Client: The target is bacterial ribonuclease 3: MGLDESEILLDQLLQEFGIKPLNIHIYRQAMTHSSFLNEQGLPSWEGNERLEFLGDAVIGLVVTEALYQHYPEKREGELSKIKSVLVSRATLAGCSREIGLSRPLKLGIGETKSGGKGRQSILAAIFESFVGALYLDLGFETARDYILRHLEPSMQRLGESDTAQDDKSRLQEMIQRRTGQIPRYRVIRSEGPDHEKWFEVEVSLRGVTLARGEGSSKKKRRTEFGPQCTSVPRPAG

The starting nanobody is: QLQLVESGGGLVQAGGSMRLSCAASRNILFLTLGWHRQAPGKQRELVAKIFGQNTDYADSVKGRFTISRDNTKNTVYLQMNSLKVEDTAVYYCAAYSYSTRKEYWGQGTQVTVSS

Consultant: All structures and binding outcomes here are predictions from modeled interfaces, not measurements.

Client: Numbering each chain sequentially, how does the nanobody fare with N27R+F30Y+R101N?

Consultant: In CDR1, N27 contacts target Q156 and E160, while F30 nestles among A66, L67, H70 and M155. In CDR3, R101 lies against the like-charged target R149. Predicted binding is greatly reduced, and the variant cannot be placed reliably on the target, so no contacts show which mutation is responsible.

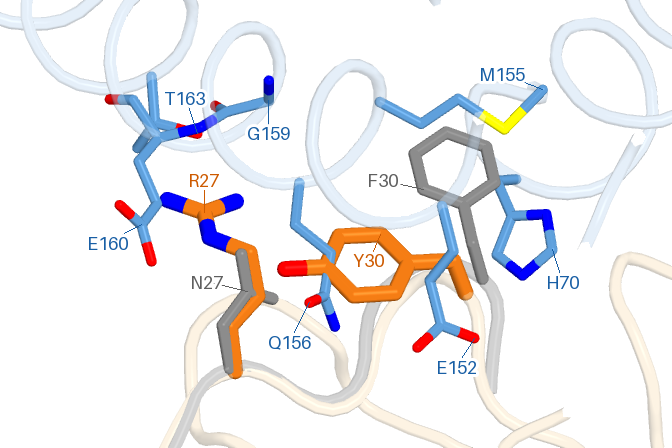
F30Y and N27R are overlaid on the parent's pose near target H70, Q156 and E160, with old side chains gray, new ones orange and target residues blue. Throughout, dashed lines are the polar contacts of just the one model drawn; only those that persist from model to model count as bonds in the text.

Client: What about L31N+G52S+Q53H?

Consultant: L31 only grazes target H70, E152 and Q156. In CDR2, G52 and Q53 make backbone hydrogen bonds to target H70 and Q69, respectively. This variant is expected to be a much weaker binder, with no dependable pose. A changed loop shape might disrupt those bonds, but the mutations cannot be judged separately.

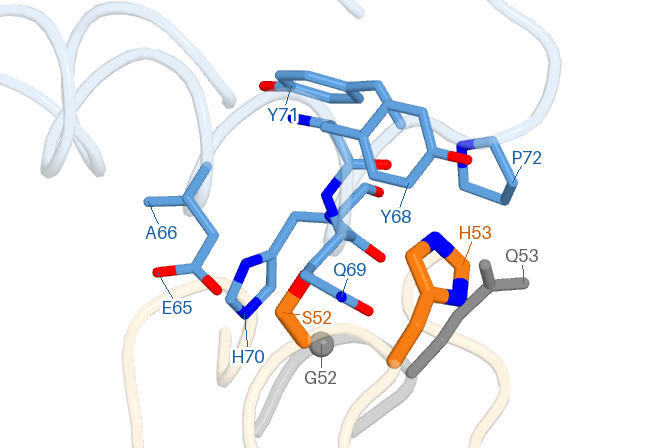
Q53H and G52S are overlaid on the parent's pose beside target Q69, H70 and P72.

Client: And F30S alone?

Consultant: F30 rests its ring among target A66, L67, H70 and M155. The mutation is predicted to diminish binding sharply, leaving no clear placement. Serine is probably too small and polar for this largely hydrophobic patch.

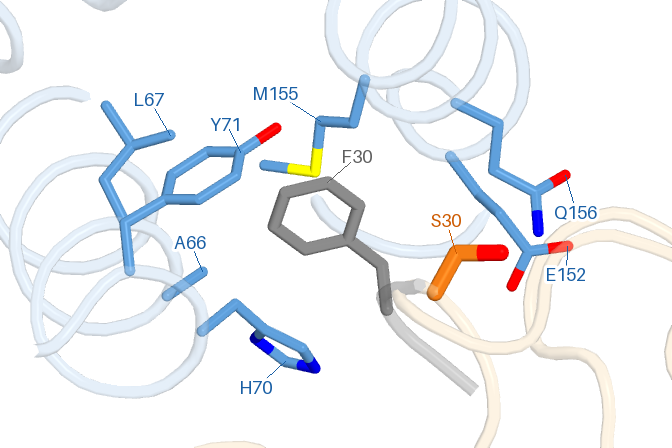
F30S is shown on the parent's pose among target A66, L67, H70 and M155.

Client: What does Y98L+S99G+R101G do in CDR3?

Consultant: Y98 hydrogen-bonds to target R144 and lies along D145, L148 and R149. S99 bonds to target E152, and R101 touches R149. Predicted binding falls steeply, and no reliable complex emerges. Losing the ring and loosening the loop with glycines could both contribute. The starting design remains the parent.

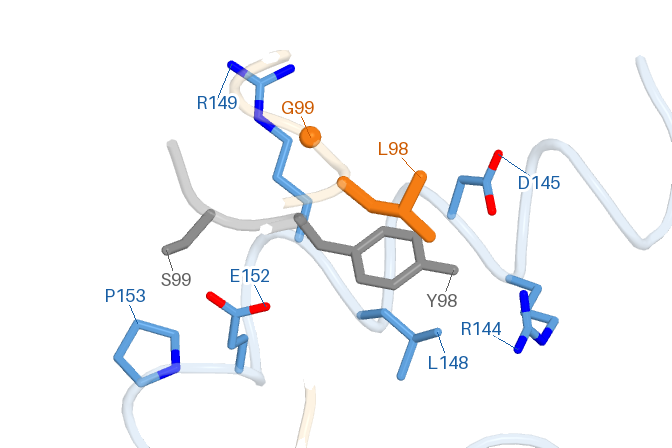
Y98L and S99G are overlaid on the parent's pose near target R144, L148 and E152.

Client: How about S99N?

Consultant: S99 hydrogen-bonds to target E152 and touches P153. The variant is expected to be a stronger binder and becomes the parent. N99 stays against both residues and forms a hydrogen bond to the backbone of target R149, which its longer amide side chain may reach more easily. The pose shifts, and binder F30 loses contact with target L67.

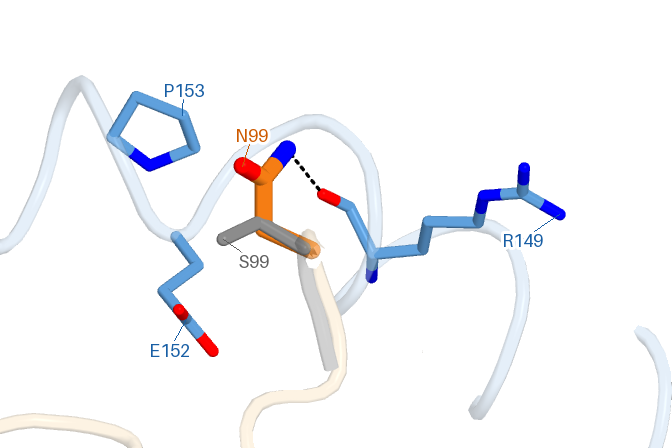
S99N is shown with target R149, E152 and P153.

Client: What happens with L29V?

Consultant: In the starting model, L29 touches target H70 and G159, with a backbone bond to Q156. Predicted binding is reduced. V29 keeps H70 and Q156 but trades G159 for Y71, while binder N54 and N99 lose backbone bonds to target Q69 and E152. The shorter, branched side chain may seat the whole nanobody less well.

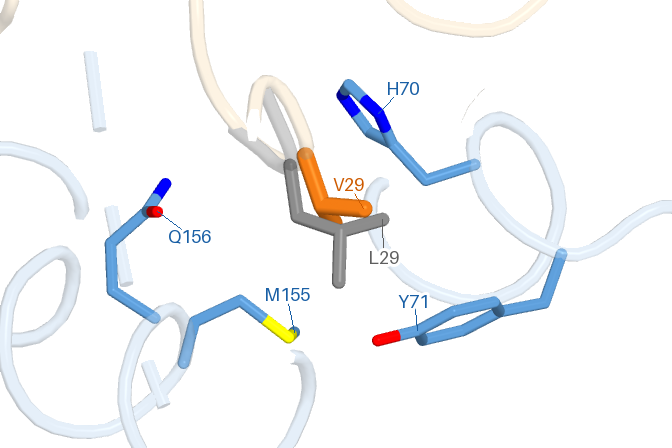
L29V is shown near target H70, Y71 and Q156, with the parent overlaid on the new pose.

Client: And Y98L by itself?

Consultant: Y98 spans D145, L148 and R149 on a target helix. The mutation is predicted to diminish binding. Leucine keeps R149 and the backbone bond to target E152, but loses D145 and L148. As the pose moves, binder L31 meets target Q156, while F30 and Q53 lose backbone bonds to target H70 and Q69. The broad ring probably helps hold the nanobody's orientation.

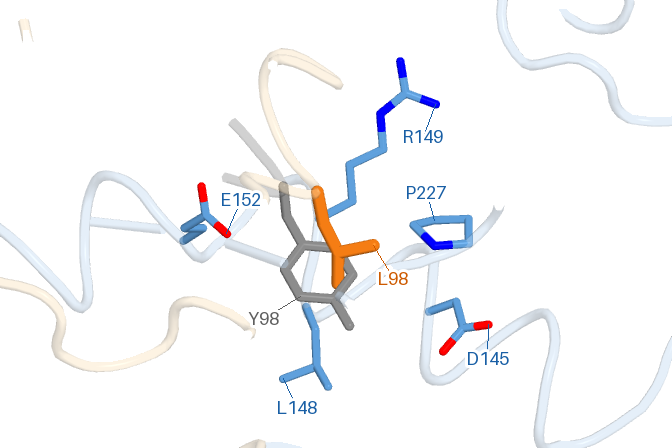
Y98L is shown beside target D145, L148 and R149, with the parent overlaid on the new pose.

Client: What about Q53Y?

Consultant: Q53 touches target Q69 and P72, with backbone bonding to Q69. Predicted binding is improved, so Q53Y joins S99N in the parent. Y53 keeps the backbone-to-backbone bond and lies against target H70 and P72, whose rings plausibly suit an aromatic neighbor. In the shifted pose, binder F30 regains target L67, though N54 loses its bond to Q69 and Y98 its contact with R149.

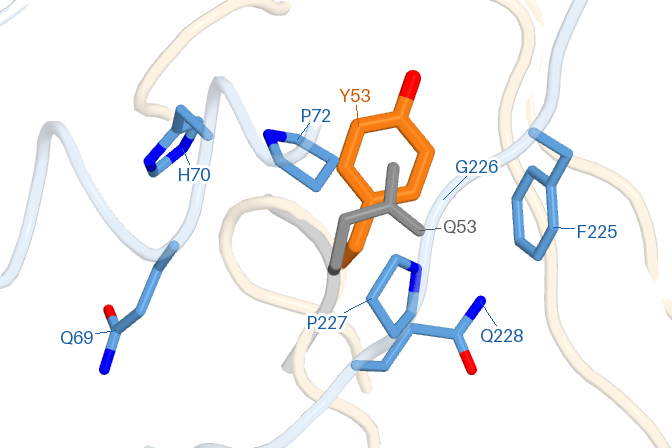
Q53Y is shown near target Q69, H70 and P72, with the parent overlaid on the new pose.

Client: How does F51Y fare?

Consultant: F51, in CDR2, leans on target A66 and H70. This variant is expected to be a far weaker binder, and its placement is uncertain. The added hydroxyl may be hard to accommodate with this parent's particular CDR2 residues around it.

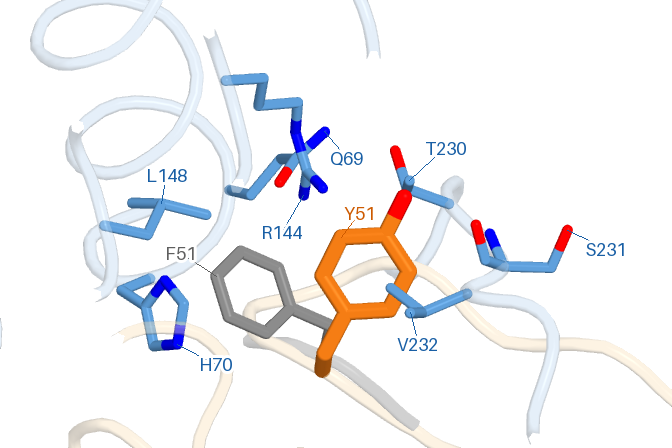
F51Y is overlaid on the parent's pose near target Q69, H70 and L148.

Client: What about going back with N99S?

Consultant: N99 bonds to the backbone of target R149 and touches E152 and P153. The reversal is predicted to diminish binding, so asparagine stays. Serine bonds to E152 instead, which supports the idea that reaching the R149 backbone is more useful.

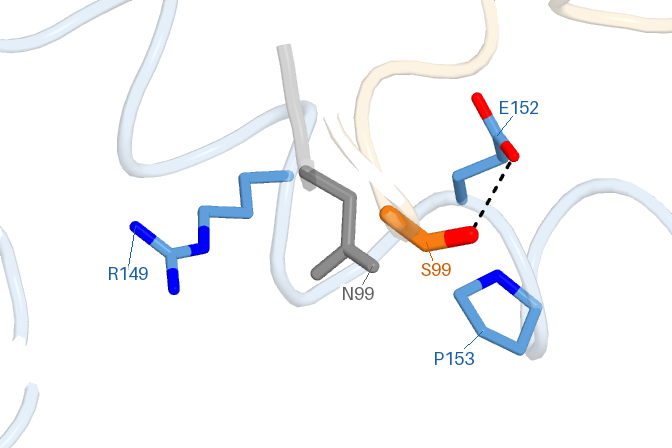
N99S is shown with target R149, E152 and P153.

Client: And F30Y+Y53W+N54Q?

Consultant: F30 occupies its hydrophobic patch, here including target Y71. Y53 meets target H70 and P72, and N54 touches Q69. Predicted binding is greatly reduced, with no trustworthy pose. Each side chain grows, so crowding is plausible, but its source is unresolved.

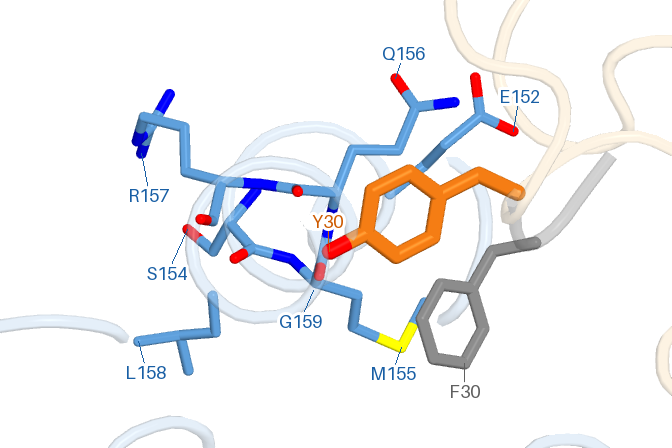
F30Y is overlaid on the parent's pose near target E152, M155 and Q156.

Client: What does F51Y+Y53Q+N54R do?

Consultant: F51 contacts target A66 and H70, Y53 contacts H70 and P72, and N54 contacts Q69. The combination is predicted to boost binding and becomes the parent. Y51 lies against target Q69 and H70, Q53 bonds to the backbones of Y68 and Q69, and R54 forms a salt bridge with E65 and a backbone bond to Q69. Binder L29 also settles against target H70 and Y71.

The charge pairing may help, and the shifted pose may make room for the hydroxyl, but no single mutation can take the credit. F51Y alone is strongly disfavored and Y53Q undoes an earlier gain, so these positions appear to depend on their neighbors.

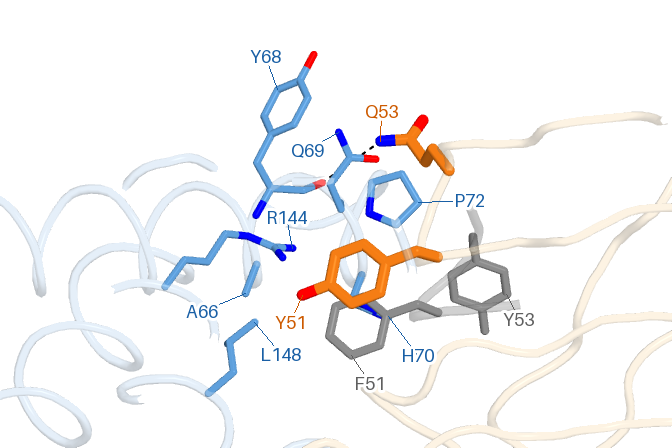
F51Y and Y53Q are shown with target Y68, Q69, H70 and P72.

Client: How about I28Y+Y98N+N99M?

Consultant: I28 just brushes target Q156, Y98 bonds to R144 and covers D145 and L148, and N99 bonds to the R149 backbone. The variant is expected to be a much weaker binder and has no convincing placement. Losing the ring at 98 and the amide at 99 is a likely cause, although I28Y could contribute.

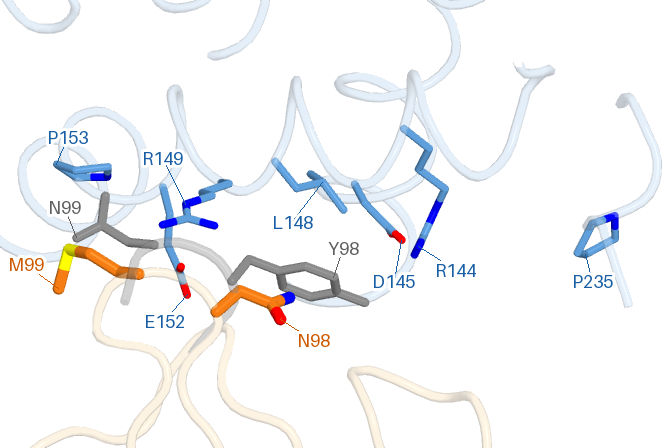
Y98N and N99M are shown near target R144, L148, R149 and E152.

Client: And Y104S?

Consultant: Y104, at the end of CDR3, makes no consistent contact with the target. Predicted binding is essentially unchanged, and the parent keeps tyrosine. Serine finds no lasting partner either, though the pose shifts and binder N27 no longer rests against target Q156. This position probably contributes little to the interface.

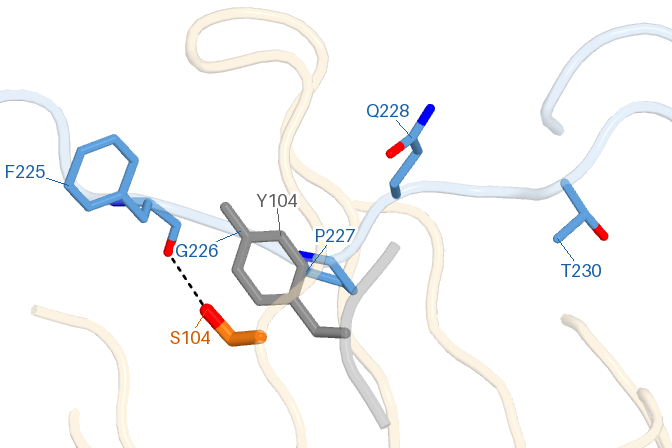
Y104S is shown with target F225, P227 and Q228.

Client: What about F30Y alone?

Consultant: F30 is surrounded by target A66, L67, H70, Y71 and M155. The mutation is predicted to diminish binding severely, and no reliable pose results. The site probably lacks either room or a polar partner for the hydroxyl. This could also account for the earlier combinations containing F30Y, without clearing their other mutations.

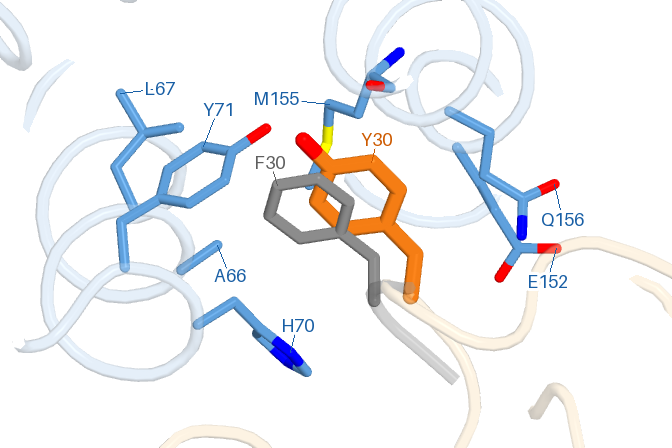
F30Y is overlaid on the parent's pose among target A66, L67, H70, Y71 and M155.

Client: Which design ranks best overall?

Consultant: It carries F51Y+N54R+S99N relative to the start and is expected to be a much stronger binder, with moderate confidence in its modeled interface. Its sequence is: QLQLVESGGGLVQAGGSMRLSCAASRNILFLTLGWHRQAPGKQRELVAKIYGQRTDYADSVKGRFTISRDNTKNTVYLQMNSLKVEDTAVYYCAAYSYNTRKEYWGQGTQVTVSS

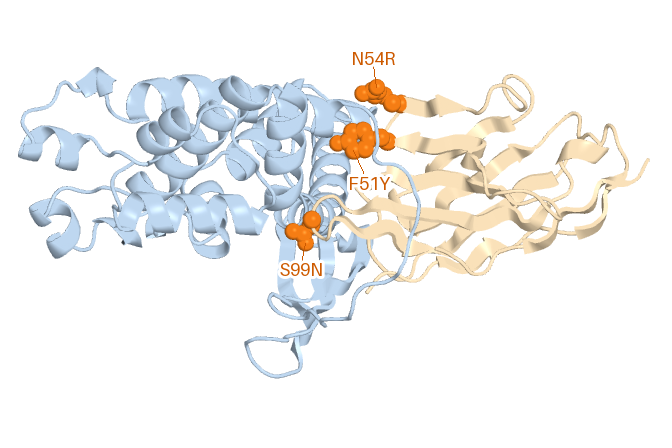
The whole final complex shows the target in pale blue and the nanobody in pale orange, with side chains that differ from the start as orange spheres.

Client: What does this target want from a binder?

Consultant: The predictions favor phenylalanine at binder position 30, in the hydrophobic patch between target helices, with leucine rather than valine at 29. In CDR3, they favor tyrosine at 98 along target R144, D145 and L148, and asparagine at 99 to reach the R149 backbone. In CDR2, they favor Y51, Q53 and R54 as a set, combining backbone bonds around target Q69 with a positive charge facing E65.

They argue against shrinking F30 or giving it a hydroxyl, removing the ring of Y98, and introducing Y51 without its accompanying CDR2 residues.